Target, a DUF424 family protein from a Candidatus Woesearchaeota archaeon: MIVKEHRHPDGKIVLAVCDSDLVGKKFEEGDKQLNLASSFYKGSEQEDLTVGDMMRNSDSVSIVGPKAIQLGLNEGIIEQESILTIAGIPYATTPLEKDI

Starting antibody Fv: VH: QVQLQQSDAELVKPGASVKISCKASGYNFTLRNLHWAKQKPEQGLEWIGYINTFRGYAKYNEKFKGKATLTADKSSSTAYMQLNSLTSEDSAVYFCKRFNYGHWGQGTTLTVSS VL: DIQMTQSPASLSVSVGETVTITCRASENINNFLAWYQQKQGKSPQLLVYAASNLADGVPSRFSGSGSGTQYSLKINSLQSEDFGSYYCQHTKNYPYTFGGGTRLEIK

The predicted pose of the binder on its target:
């Protein structure tokens, strides 16, 4: 999976996670869009277990794609009812409890 | 208020096993990894590993594979570290801590004495 | 594994002096670095997270700085309560190794 850590000056970490084959694409459904060509998803390849650890070490996650979503479910970060779709592409965004 | 309450100090003989507990409160136990560290006098802190408290799987520093076993009980919000085949080199204070920067337990002193 | 080299190992100083403790990582850790203070007989306490952010309740005489592979903790106008041990730890990826520690002693 492709992941990007977005580090803010206040120490907050937002993790972008996307299936590797979806990075660089755009999807539209009616007035809704999913822009995976954005620099927000422009990261590096990481193994699934490493990505799971990075999710649990983040302040929030933005997860896109069937493989990335399944990892989020397996890690208990997201629940089935929080998954949305655009053009058949599953995605979810969730905050995590602050570490400090 | 996040709290990590560790079990009491242990005095054990070489070759025995010990199980140290870390009871969490004040947060959702299953959303954060719980880490363990060892501290010997004069040798500083060593990272042992973490437990994924939702899935129940652990990752270990290679130095502690076979020595330490990490588990978690979701229903009691308690993590455990078992140390096997104890020697004097295992005498230390052991800490649990939440996440990377998170709160620390008070420490559990292990003394392995013949 | 990422190695953390912390220096000095010990330091003998007087109240009111300024102290700098350094940690060098064997590779870029992208500011995923924490500083802890440990008083004798106590658990470590977070001072600085994400290289430069003070934890709540930490006096402003403490500051963290650095990037890439080089990081520092600075203590201005040292107070008597600041004596003890200091550790850095990287949190970029496992194993999340600690620096060797710095014992700060009264001169």

The starting site centred on a target helix bearing Asp53, Arg56 and Asn57. VH also reached Glu75 on another helix and the Leu96–Asp99 loop, while VL lay near Arg7 and Gly11. Binder residues are marked VH or VL, with sequential numbering along each chain; unmarked residues are the target's. All structures and binding effects were computational predictions, not experimental measurements.

## Variant 1

Introduced together into the starting design, VH asparagine 100 to glycine and VL tyrosine 96 to leucine produced a large predicted loss in binding. Both original CDR3 residues had only grazed Asn57, and the variant could not be placed reliably. Such light contacts did not explain the loss.

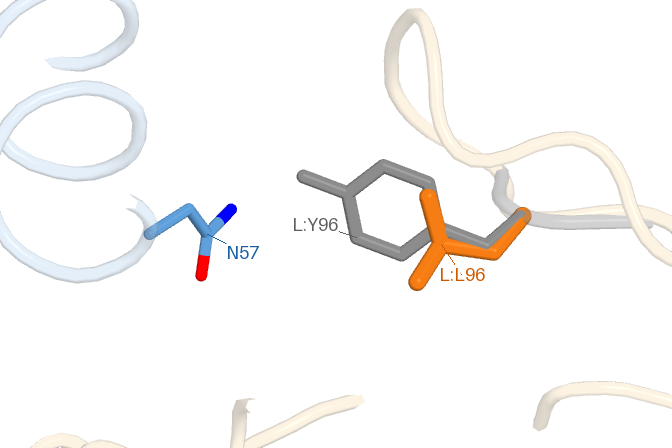
VL tyrosine 96 to leucine near Asn57, overlaid on the earlier pose, with the old side chain gray, the new one orange and the target blue. The close-ups each come from a single predicted structure, whose polar contacts are dashed; a bond that most other predictions lack is treated as absent in the text.

## Variant 2

Much weaker binding was computed for VH asparagine 52 to serine. The CDR-H2 asparagine had hydrogen-bonded to Glu75; with serine, no dependable pose emerged. The shorter side chain may have been unable to reach an acidic partner.

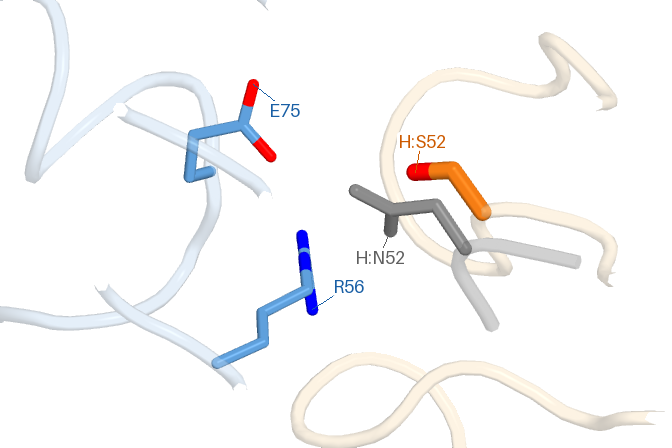
VH asparagine 52 to serine, with Arg56 and Glu75.

## Variant 3

In silico, the affinity of the variant combining VH glycine 26 to aspartate and VH arginine 32 to leucine declined sharply, and its pose was uncertain. In CDR-H1, VH Gly26 had made no persistent contact, whereas VH Arg32 had hydrogen-bonded to the Arg56 and Ser58 backbone and rested against Leu96. Leucine's side chain cannot donate such bonds, a possible but unisolated cause.

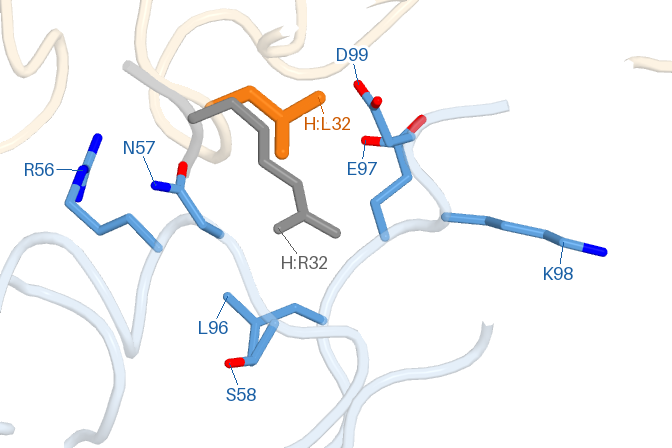
VH arginine 32 to leucine, overlaid on the earlier pose near Arg56, Ser58 and Leu96.

## Variant 4

After VH asparagine 33 to arginine and VH arginine 55 to lysine, the modelled interface was plausibly far less stable, with no settled geometry. VH Asn33 had hydrogen-bonded to and lain against Arg56, and VH Arg55 had touched Asn74 and formed a salt bridge with Glu75. Lysine preserved that charge, while the new arginine may have repelled Arg56; the effects were not separated.

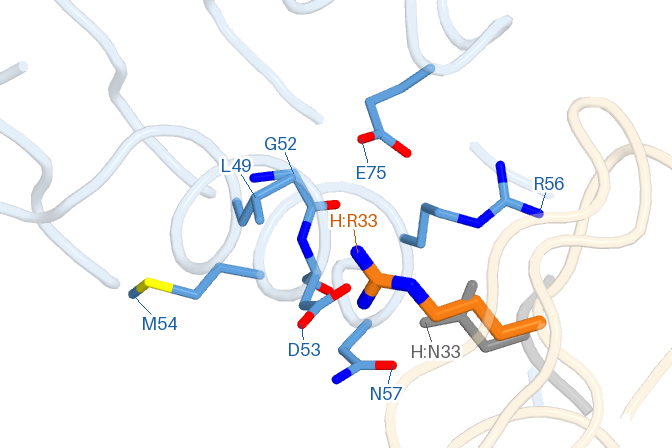
VH asparagine 33 to arginine, overlaid on the earlier pose near Asp53, Arg56 and Asn57.

## Variant 5

The binder with VH arginine 32 to asparagine and VH arginine 55 to tryptophan was expected to bind far less avidly than the running best. No trustworthy pose was obtained. Asparagine was probably too short to reproduce the bonds to the Arg56 and Ser58 backbone, and tryptophan put a bulky, neutral ring beside Glu75. Either could have contributed.

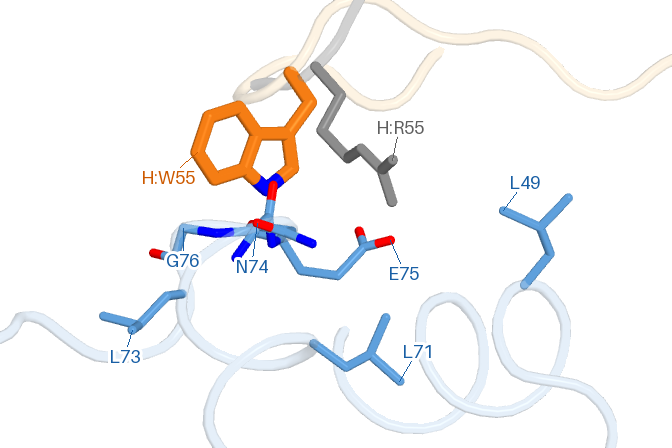
VH arginine 55 to tryptophan, overlaid on the earlier pose near Leu49, Asn74 and Glu75.

## Variant 6

Introduced into the running best, VH asparagine 33 to leucine produced a large predicted gain in binding. This CDR-H1 position gave up its hydrogen bond to Arg56 but now packed against both Asp53 and Arg56, and VH Asn52 gained a hydrogen bond to Asp53. Charged side chains have nonpolar stems, and covering these apparently outweighed the lost bond. The variant became the running best.

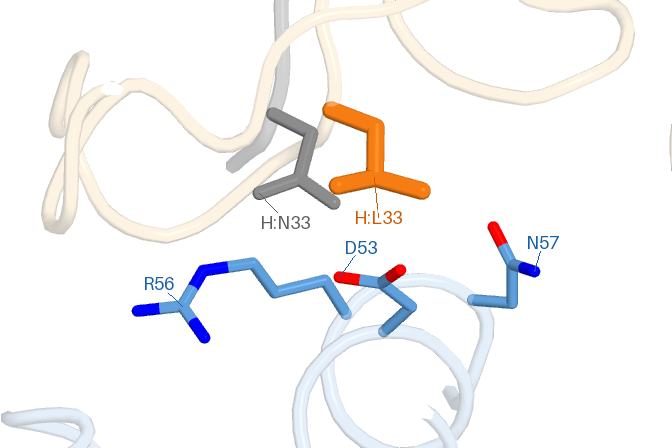
VH asparagine 33 to leucine, with Asp53, Arg56 and Asn57.

## Variant 7

Markedly weaker binding was computed for VH tyrosine 50 to methionine. The CDR-H2 tyrosine had both hydrogen-bonded to Asp53 and leaned on it, whereas the methionine variant had no reliable placement. Losing the hydroxyl donor, the rigid ring or both was probably responsible.

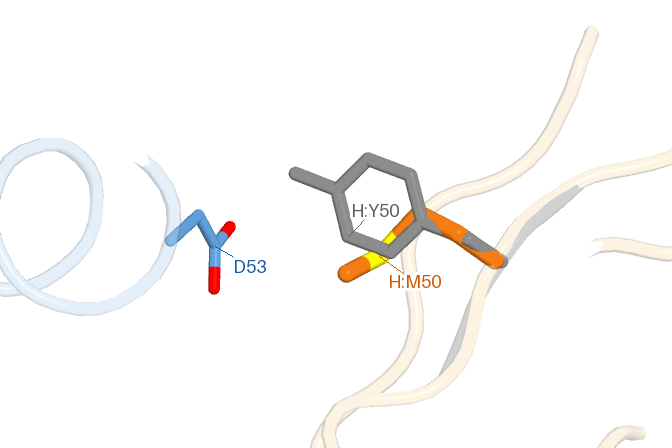
VH tyrosine 50 to methionine, overlaid on the earlier pose beside Asp53.

## Variant 8

In silico, the affinity of the VL alanine 50 to tyrosine variant fell far below that of the running best. The CDR-L2 alanine had only brushed Arg7 and Gly11. Tyrosine packed against both, and VH Asn100 gained a hydrogen bond to Asn57. These added contacts left the decline unexplained.

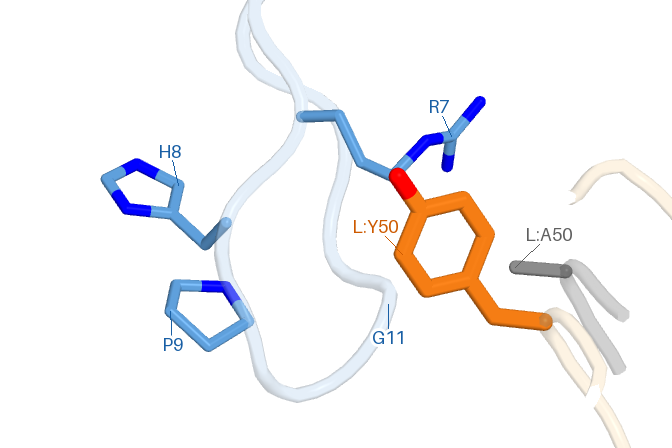
VL alanine 50 to tyrosine, with Arg7, His8, Pro9 and Gly11.

## Variant 9

After VH leucine 33 to glutamate, the predicted interface was plausibly much less stable. Leucine had covered Asp53 and Arg56, but glutamate yielded no well-defined complex. Although a carboxylate could in principle pair with Arg56, burying it next to Asp53 was probably costly.

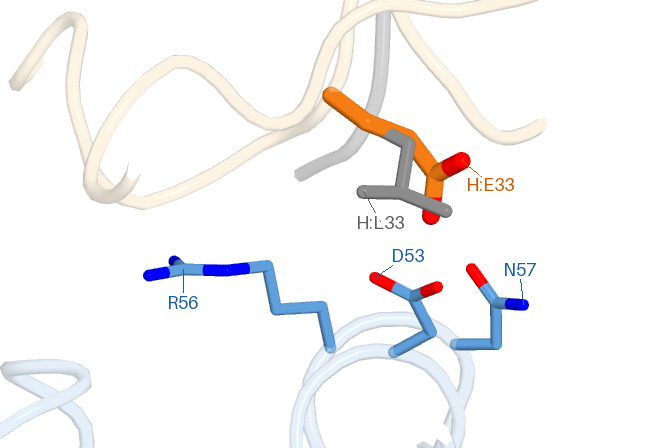
VH leucine 33 to glutamate, with Asp53, Arg56 and Asn57.

## Variant 10

The binder with VH asparagine 52 to aspartate and VH phenylalanine 99 to leucine was predicted to bind much less avidly than the running best, and its orientation was unresolved. VH Asn52 had hydrogen-bonded to Asp53 and Glu75 and contacted Arg56; VH Phe99, in CDR-H3, had lain against Asn57. Aspartate exchanged a donor for a negative charge near two acids, a likely liability, though losing the aromatic ring may also have mattered.

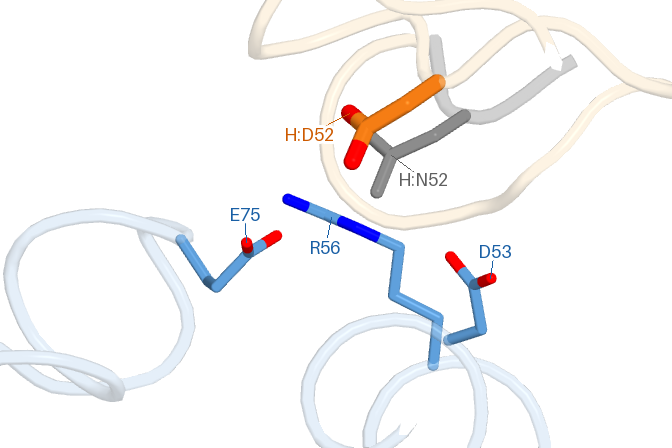
VH asparagine 52 to aspartate, with Asp53, Arg56 and Glu75.

## Variant 11

Introduced into the running best, VH asparagine 52 to methionine produced a large computed loss in binding. No credible pose resulted, and methionine could not replace the amide's bonds to Asp53 and Glu75. Together with the serine result, this suggested a need for a donor of the right length.

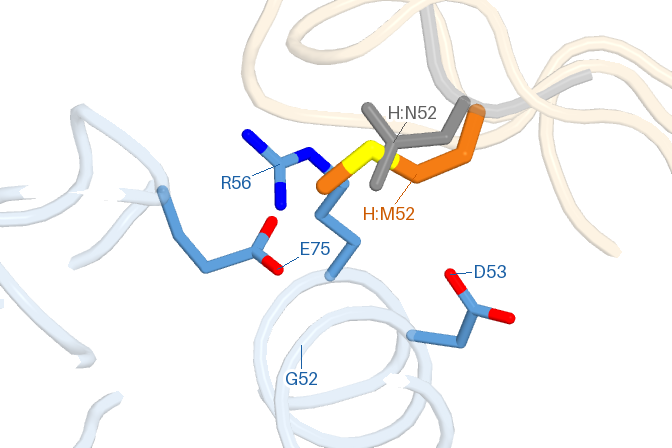
VH asparagine 52 to methionine, overlaid on the earlier pose near Asp53, Arg56 and Glu75.

## Variant 12

Far weaker binding was computed for VH arginine 32 to histidine with VH leucine 33 to isoleucine, again without a dependable pose. Histidine may have fallen short of the Arg56 and Ser58 backbone. Isoleucine remained nonpolar, but its branch nearer the main chain may have altered the fit against Asp53 and Arg56. Neither replacement was tested alone.

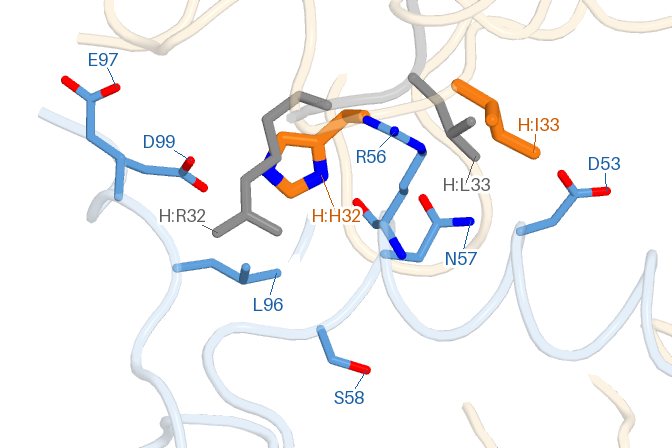
VH arginine 32 to histidine and VH leucine 33 to isoleucine, with Asp53, Arg56, Ser58 and Leu96.

## Variant 13

In silico, the affinity of the variant carrying VH arginine 32 to phenylalanine and VL tyrosine 49 to leucine dropped steeply, and its placement was uncertain. VL Tyr49, a framework residue, had only skimmed Asp10 and Gly11 in the running best. Phenylalanine might have retained contact with Leu96 but not the arginine's hydrogen bonds, making it the likelier, though unproven, cause.

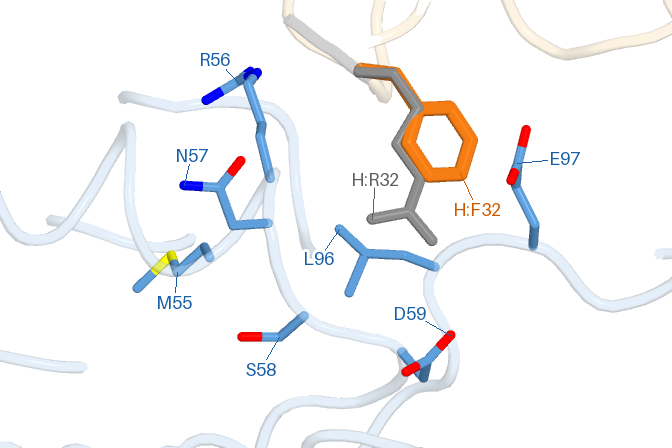
VH arginine 32 to phenylalanine, overlaid on the earlier pose near Arg56, Ser58 and Leu96.

## Variant 14

After VH leucine 31 to threonine and VH tyrosine 50 to tryptophan, the modelled interface was plausibly far less stable, and no firm pose was found. VH Leu31 had lightly touched Arg56, Gly76, Ile77 and Leu96. Tryptophan, like methionine earlier, lacked the tyrosine hydroxyl that bonded to Asp53, although the threonine could also have contributed.

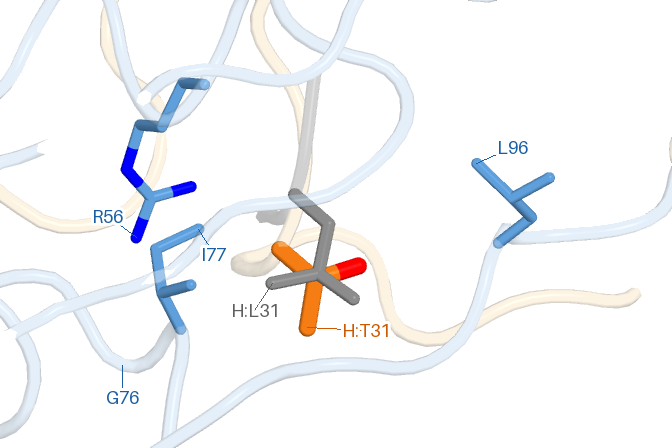
VH leucine 31 to threonine, with Arg56, Gly76, Ile77 and Leu96.

## Variant 15

The binder with VH arginine 55 to serine and VH asparagine 100 to arginine was expected to bind more avidly than the running best. Whereas VH Asn100 had grazed Asn57, the arginine formed a salt bridge with Asp59, hydrogen-bonded to the Gly11 and Asn57 backbone, and packed against Ile13.

VH Ser55 only brushed Leu49 and Asp53, giving up the old arginine's packing on Leu49 and Glu75 and its salt bridge to the latter. VH Phe54 exchanged contact with Gly76 for Asn74, and VH Tyr57 lost contact with Leu49. The new CDR-H3 contacts plausibly outweighed these losses, but neither replacement was isolated. Both were kept.

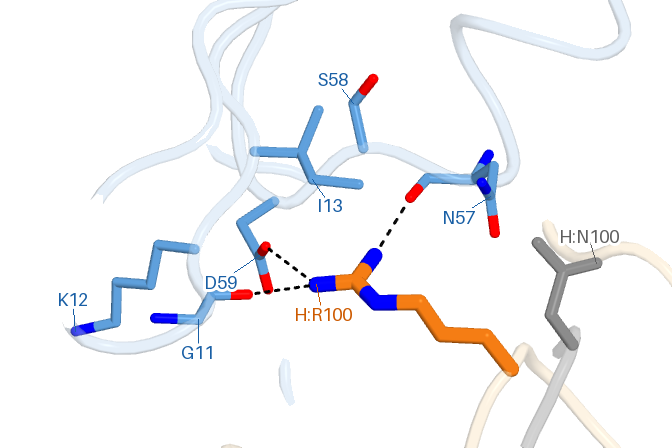
VH asparagine 100 to arginine, with Gly11, Ile13, Asn57 and Asp59.

## Overall design and target preferences

Variant 15 was the best overall, with a confidently modelled interface and predicted binding far stronger than at the start. It carried VH Leu33, VH Ser55 and VH Arg100.

Final sequence: VH: QVQLQQSDAELVKPGASVKISCKASGYNFTLRLLHWAKQKPEQGLEWIGYINTFSGYAKYNEKFKGKATLTADKSSSTAYMQLNSLTSEDSAVYFCKRFRYGHWGQGTTLTVSS VL: DIQMTQSPASLSVSVGETVTITCRASENINNFLAWYQQKQGKSPQLLVYAASNLADGVPSRFSGSGSGTQYSLKINSLQSEDFGSYYCQHTKNYPYTFGGGTRLEIK

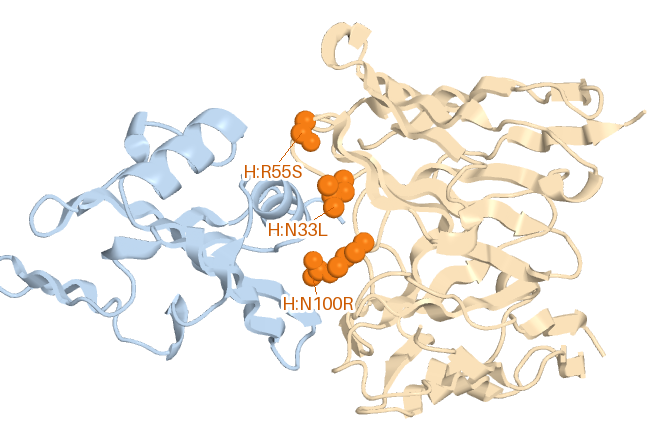
The final complex, with the target pale blue, the binder pale orange and side chains differing from the start as orange spheres.

The predictions favored gripping the Asp53–Arg56–Asn57 helix with both nonpolar cover and hydrogen-bond donors. Leucine suited VH 33, across Asp53 and Arg56, while VH Tyr50 and VH Asn52 supplied donors to Asp53. Aromatic residues surrounded this core: VH Phe54 against Arg56, Asn74 and Glu75, VH Phe99 against Asn57, and VL Phe32 against Arg7, Gly11 and Ile13.

Long, positive donors appeared suited to the helix end, with VH Arg32 reaching the Arg56, Ser58 and Glu97 backbone and VH Arg100 reaching Asp59. Every variant lacking VH Arg32 fared much worse, although each carried a second replacement. The VH 55 salt bridge to Glu75 was dispensable, at least alongside VH Arg100.

The predictions argued against placing acids near Asp53, shortening or removing the donors at VH 50 and VH 52, and putting tyrosine at VL 50, where extra contacts accompanied weaker computed binding.